# Reshaping a minibinder, side chain by side chain

Our target is the pyridoxamine 5'-phosphate oxidase N-terminal domain-containing protein from Methylomonas.

Here is its sequence: MQAAAPEADCLRLIAASDGAAIASCAADGDAEASYAPVLQHGGIFYVYLSGLAKHTGNLLHRGQGSLLFLGDAGGNPFARPRASVSCTVAEIAADDPHYVELLDRLEARFGNVVGLLRTLPDFRLLALTPIRYQYVAGFGKAYSFAANPNEAAPSD

And here is our starting minibinder: GGREIKEVMIRLLKKLKEGTSNPEVDRELQNAIDDVEAKPAEVFTKQSLAKLEEKIFAIFAKL

Modelled complex:
């Protein structure tokens, strides 16, 4: 089944983005907003974060988080296109067969900084698997749709 | 606490500085080191690390 036009627009906005705002929650319920570059591959979002950072601990402890992607405002800030994606979170461990490939993709996407960061011991690779999208195309044009299960895993 | 966070931030920046040969990136990393060293430890939190990572990507993207 083909995606509806607003669903396709949402996915297109997300695909055009280099990074996202991250919404996460501490174990005690404290809310946190942060930002990170995001690799998109096989329908999954990947972030490479310091293991000591607050958002990393929040995401791993909860096993859940949300990403916010903002489009261009065009002049009316209340009509800014935007997508939020609720996700489950899992760590890709260094012994995972996809670990090196995913870091290679991150390095190809974001450059030598990833090559330098991956030589350090304290960075962790997290996979955020979409559950549900909420898309605002403009004023009065809001949509919600579930993630496509066929997009859940990285391809070979 | 804040002392551990400050130490980790400085170590990270110094290791990145050792790994780059670009003079503009090197200067920006040194500026970041100086900024962190100038502040008392208690201002640093785990949120500071997330912001530092964002700044690191911005420094390297200026190329």
């Amino acid at each position: 089944m083909q995606a509806a036009a607003p669903e396709a627009d949402c996915l297109r906005l997300i695909a055009a983005s280099d990074g996202a705002a991250i919404a996460s929650c501490a174990a005690d319920g404290d809310a946190e907003a942060s930002y990170a570059p995001v690799l998109q591959h096989g329908g999954i979002f990947y972030v490479y974060l310091s293991g000591l950072a607050k958002h990393t601990g929040n995401l791993l402890h909860r096993g859940q988080g949300s990403l916010l992607f903002l489009g261009d405002a065009g002049g009316n800030p209340f009509a800014r296109p935007r997508a939020s994606v609720s996700c489950t979170v899992a760590e890709i461990a260094a012994d995972d067969p996809h670990y090196v490939e995913l870091l290679d993709r991150l390095e190809a996407r974001f450059g030598n900084v990833v090559g330098l960061l991956r030589t350090l011991p304290d960075f962790r690779l997290l996979a955020l698997t979409p559950i549900r999208y909420q898309y605002v195309a403009g004023f009065g044009k809001a949509y919600s749709f579930a993630a496509n299960p066929n997009e859940a895993a990285p391809s070979d | 606490g804040g002392r551990e966070i400050k130490e980790v931030m400085i170590r990270l920046l110094k290791k990145l500085k050792e790994g780059t040969s670009n003079p503009e990136v090197d200067r920006e990393l040194q500026n970041a080191i100086d900024d962190v060293e100038a502040k008392p430890a208690e201002v640093f939190t785990k949120q500071s690390l997330a912001k530092l990572e964002e700044k690191i990507f911005a420094i390297f993207a200026k190329l």

Every structure and outcome we discuss comes from prediction rather than measurement, so real binding may differ.

## 1. Position 53

If the binder takes on E to Q at position 53, its engagement with the target will likely be severely impaired. In the parent sequence, our best so far, E53 on helix 3 touches the target's L49 and F123 and hydrogen-bonds to the backbone of its S50. Glutamine leaves no reliable predicted complex. The side chains are similar in size, so the carboxylate probably matters.

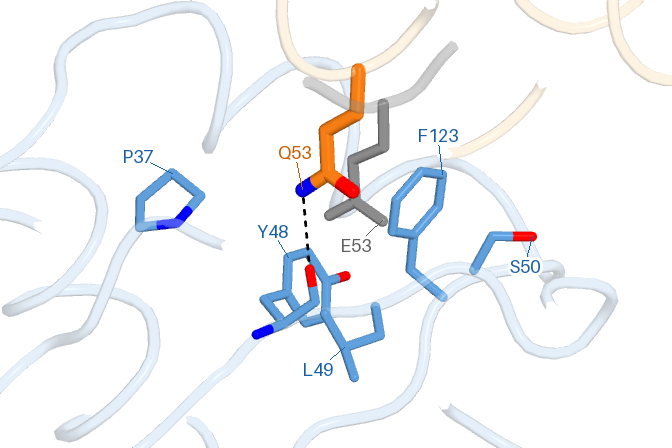
E to Q at position 53, with the old side chain gray, the new one orange, and target residues including L49, S50 and F123 blue. These views use one predicted model apiece and draw its polar contacts as dashes; the discussion ignores those that don't recur across predictions.

## 2. Positions 19 and 60

Introduced together, G to I at position 19 and F to I at position 60 are predicted to weaken binding sharply. G19, on helix 1, only grazes target L116, while F60, on helix 3, rests against target V113 and L116. The edited binder cannot be placed with confidence. We might suspect the missing ring, but we cannot separate the edits.

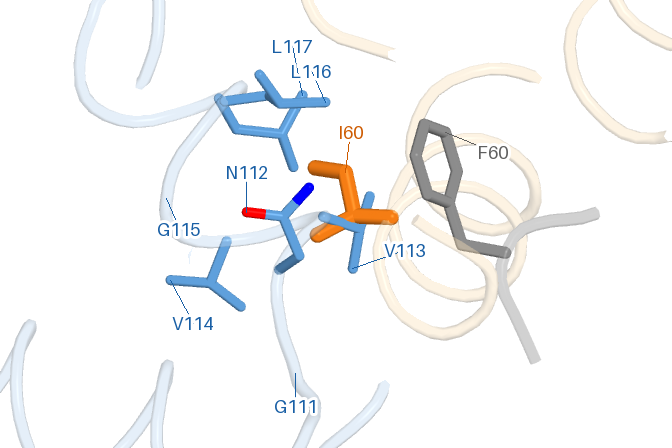
F to I at position 60, overlaid on the parent structure near target V113 and L116.

## 3. Positions 16 and 57

Relative to the parent sequence, L to V at position 16 with F to D at position 57 gives a far poorer predicted binder. L16 on helix 1 meets target L116 and L117, and F57 on helix 3 sits among target P37, V113, V114 and L117. No dependable arrangement emerges afterward. A charge against this greasy surface is probably costly, and valine may also fall short.

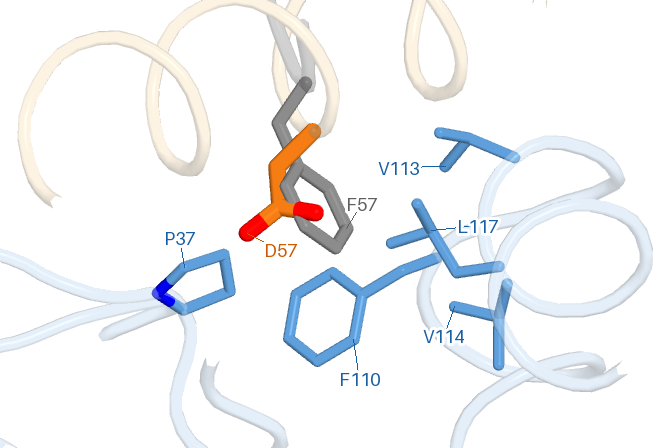
F to D at position 57, overlaid on the parent structure among target P37, V113, V114 and L117.

## 4. Positions 47 and 49

Computationally, the design carrying Q to R at position 47 and L to K at position 49 binds much less favorably than the parent sequence. On helix 3, Q47 hydrogen-bonds to target E32, and the binder's L49 lies against target L52 and A53. The new contacts are uncertain. Arginine near a glutamate sounds attractive, but lysine brings charge to a nonpolar contact, which may outweigh any benefit.

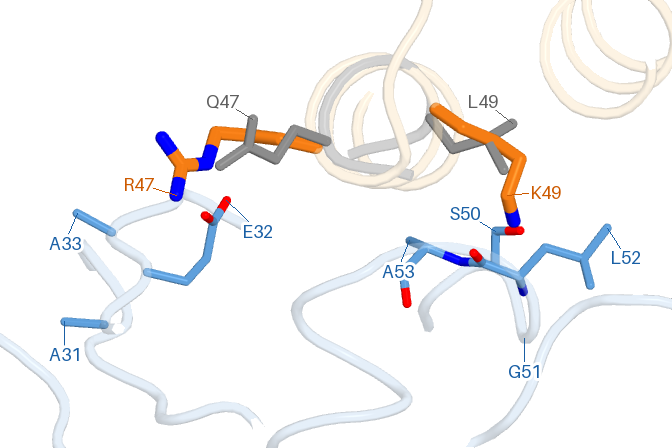
Q to R at position 47 and L to K at position 49, overlaid on the parent structure beside target E32, L52 and A53.

## 5. Position 49

The edit here is L to V at position 49, and in prediction it outperforms the parent sequence. Valine touches target L52 and A53, just as leucine does, so the contacts alone don't explain the gain. Perhaps a shorter nonpolar side chain fits more comfortably. We carry V49 forward.

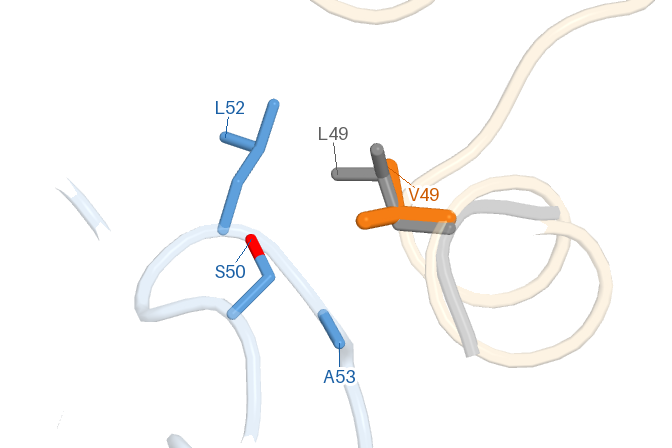
L to V at position 49, beside target S50, L52 and A53.

## 6. Positions 54 and 56

If we now make E to F at position 54 and I to M at position 56, binding will likely suffer badly. Both sit on helix 3, where E54 leans on target Y35 and I56 just brushes target V113. You might picture the new ring stacking with that tyrosine, but no convincing complex forms, and either edit could be responsible.

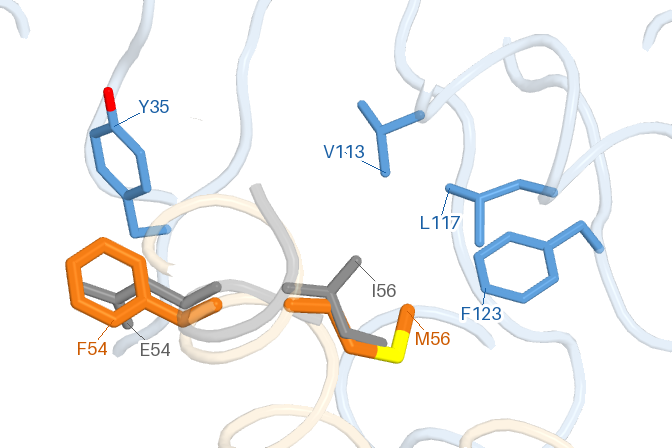
E to F at position 54 and I to M at position 56, with target Y35, V113, L117 and F123.

## 7. Position 49

When introduced into this binder, V to F at position 49 is expected to impair binding greatly. Valine fits against target L52 and A53, whereas phenylalanine leaves the binder's placement in doubt. Since valine also beats leucine, limited room is a reasonable inference.

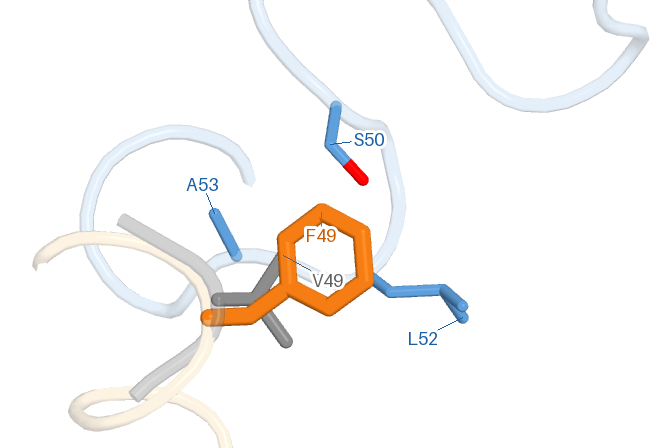
V to F at position 49, facing target S50, L52 and A53.

## 8. Positions 15 and 50

Compared with the parent sequence, K to Q at position 15 plus A to L at position 50 makes a much weaker predicted binder. K15 on helix 1 contacts target L120, and A50 on helix 3 contacts target H55. Leucine may suit the histidine's surroundings poorly, or the lysine may be missed. Without a trustworthy structure or separate edits, we can't say which.

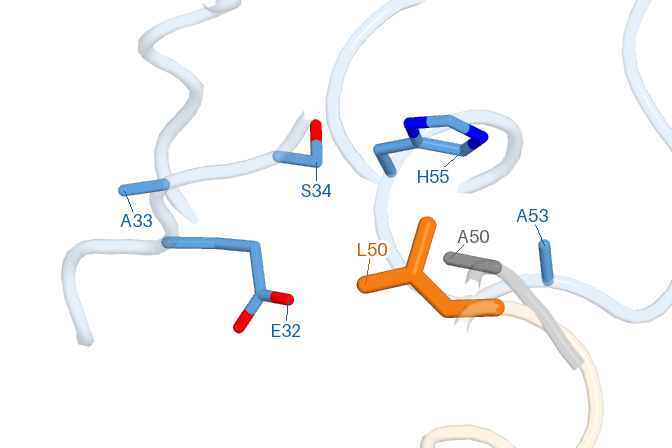
A to L at position 50, near target E32, S34 and H55.

## 9. Position 57

In the calculations, the design with F to L at position 57 binds far less favorably than the parent sequence. The parent's ring nestles among target P37, F110, V113, V114 and L117. With leucine, we get no clear binding arrangement. Being hydrophobic is apparently not enough, and the ring's size and flat shape probably count too.

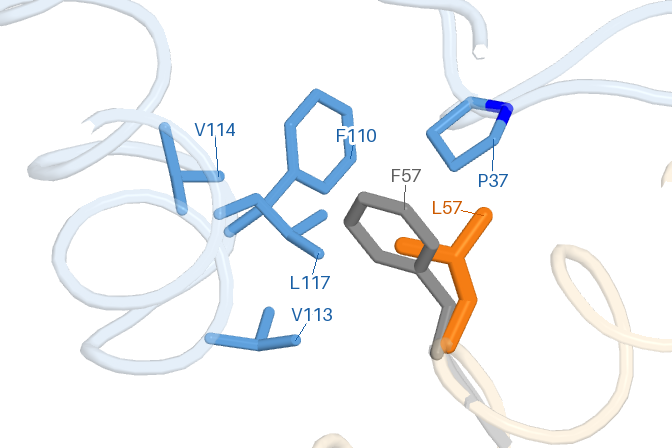
F to L at position 57, overlaid on the parent structure with target P37, F110, V113, V114 and L117.

## 10. Positions 46 and 47

Next come K to V at position 46 and Q to H at position 47, a pair predicted to underperform the parent sequence by a wide margin. On helix 3, position 46 keeps its backbone hydrogen bond to target K54 but trades contact with target A53 for L52. H47 still hydrogen-bonds to target E32, though it no longer packs against it. Binder E54 even gains a bond to the backbone of target Y35. These modest shifts don't explain so large a drop.

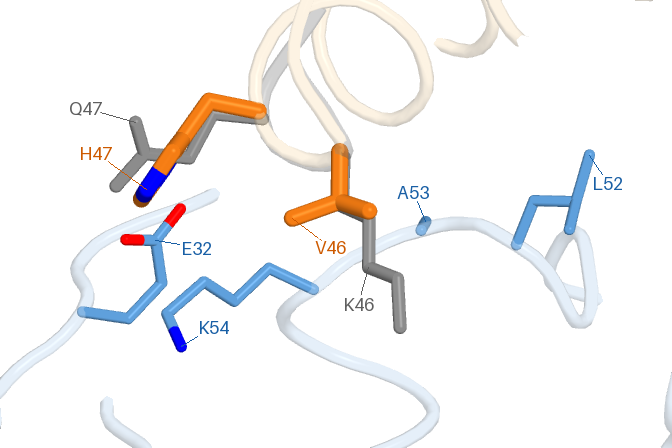
K to V at position 46 and Q to H at position 47, with target E32, L52, A53 and K54.

## 11. Position 49

If the binder takes on V to W at position 49, its hold on the target will likely be much weaker. Valine's contacts with target L52 and A53 give way to an uncertain complex. Tryptophan is larger even than phenylalanine, which again suggests crowding.

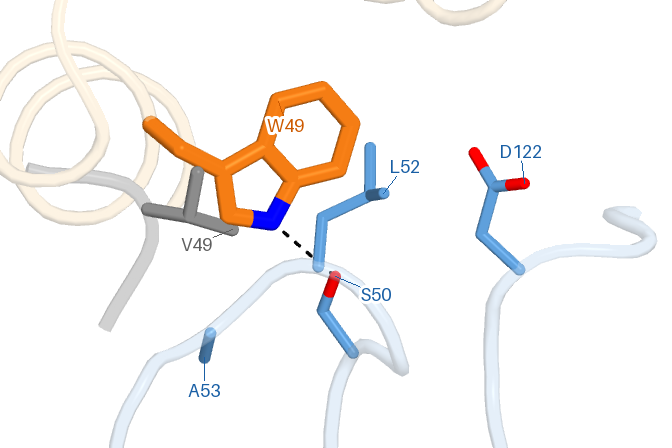
V to W at position 49, near target S50, L52, A53 and D122.

## 12. Position 50

Introduced on its own, A to N at position 50 improves predicted binding. Alanine simply touches target H55. Asparagine keeps that contact, reaches target S34, and hydrogen-bonds to the target's E32 and the backbone of its K54 and H55. An amide can both donate and accept hydrogen bonds, which probably suits this polar site. N50 joins V49 in the parent sequence.

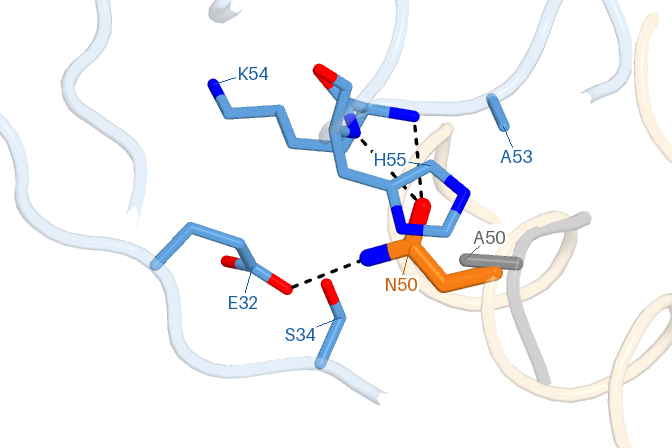
A to N at position 50, among target E32, S34, K54 and H55.

## 13. Position 57

Relative to this new parent sequence, F to V at position 57 makes a far poorer binder in prediction. Valine still reaches target P37 but loses F110, V113, V114 and L117, so it seems too short to cover the patch. A new hydrogen bond from binder E54 to the backbone of target Y35 does not make up the difference.

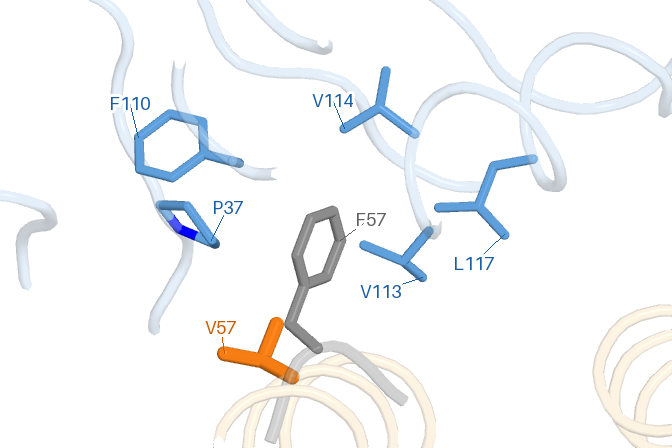
F to V at position 57, with target P37, F110, V113, V114 and L117.

## 14. Positions 54 and 57

Computationally, the design carrying E to D at position 54 and F to S at position 57 compares very unfavorably with the parent sequence. The shorter D54 hardly reaches target Y35, and S57 replaces the ring's broad packing with no consistent contact. Elsewhere, binder I5 loses target L52, and binder N50 loses target S34. Losing the ring could be enough to explain this, though aspartate may contribute.

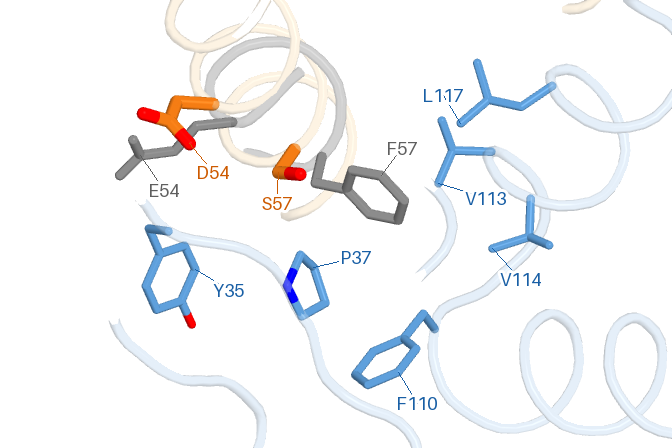
E to D at position 54 and F to S at position 57, near target Y35, P37, F110 and V113.

## 15. Position 60

Now take F to L at position 60, whose predicted standing is far below the parent sequence. F60 covers target V113 and L116, and with leucine the binder finds no assured placement. This time position 60 changes alone, so we have better grounds to think that this surface favors a broad aromatic side chain.

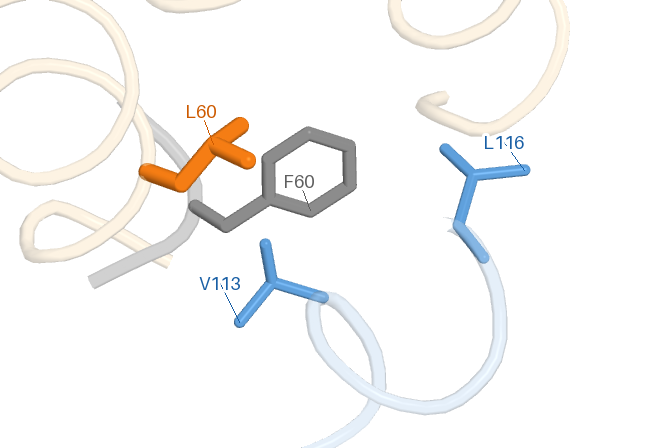
F to L at position 60, beside target V113 and L116.

## 16. Positions 12 and 19

If we introduce L to P at position 12 and G to P at position 19, engagement will likely fall steeply. L12 rests on target F123, whereas P12 only skims target L117, L120 and F123. P19 makes firmer contact with target L116 than glycine does, but binder I5 loses target L52. Proline lacks the backbone NH that helices use for hydrogen bonding, so these edits may also distort helix 1.

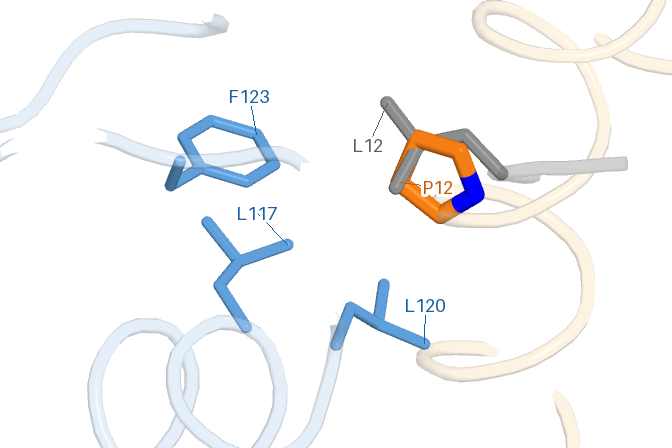
L to P at position 12, with target L117, L120 and F123.

## 17. Positions 8 and 47

Introduced together, V to Y at position 8 and Q to S at position 47 are predicted to improve binding. On helix 1, Y8 keeps valine's contact with target L52, adds packing against target D122, and hydrogen-bonds to target S50 and D122. S47 retains the hydrogen bond to target E32 without glutamine's packing, and binder I5 loses target L52. Tyrosine's new bonds are a plausible source of the gain, but neither edit is tested alone. We keep both.

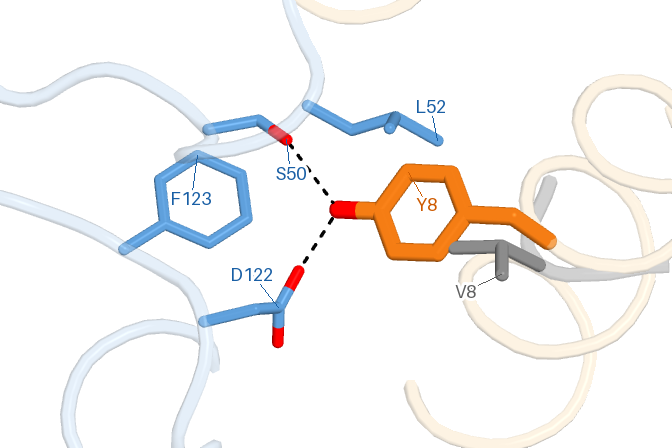
V to Y at position 8, near target S50, L52, D122 and F123.

## What this target wants

Design 17 is our best overall. It carries Y8, S47, V49 and N50, and is predicted to bind far better than the starting design, with a confidently modelled interface.

Here is its sequence: GGREIKEYMIRLLKKLKEGTSNPEVDRELQNAIDDVEAKPAEVFTKSSVNKLEEKIFAIFAKL

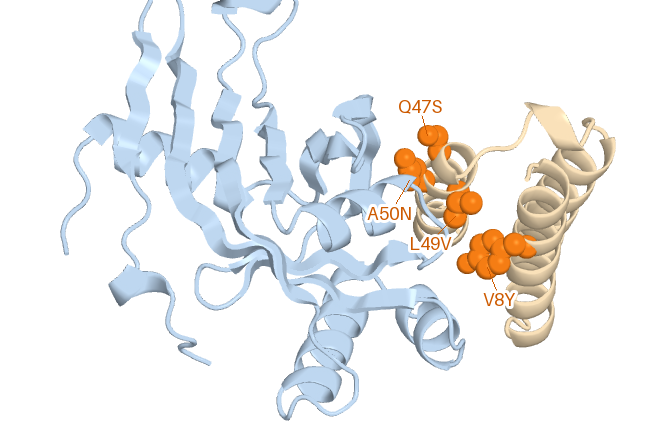
The whole final complex, with the target pale blue, the binder pale orange, and side chains that differ from the start as orange spheres.

So what do the predictions favor? First, cover the target's hydrophobic surface. Keep phenylalanine at binder position 57, against target P37 and the helix bearing V113 and L117, and at position 60, against target V113 and L116. Binder L12, K15 and L16 extend that coverage toward target L120 and F123, although we never change them alone.

Second, give the target's polar groups partners. The predictions favor glutamate at 53 for the target's S50 backbone and H55, and asparagine at 50 for its E32 and the backbone of K54 and H55. They also favor tyrosine at 8, reaching target S50 and D122, paired with serine at 47. Binder K46 holds target K54 backbone to backbone, and binder E54 rests on target Y35.

Finally, keep position 49 compact and nonpolar, with valine the best of those we try. The predictions argue most clearly against aromatic bulk there, smaller side chains at 57 or 60, and glutamine at 53. Less directly, they discourage charge on the nonpolar contacts and prolines in helix 1.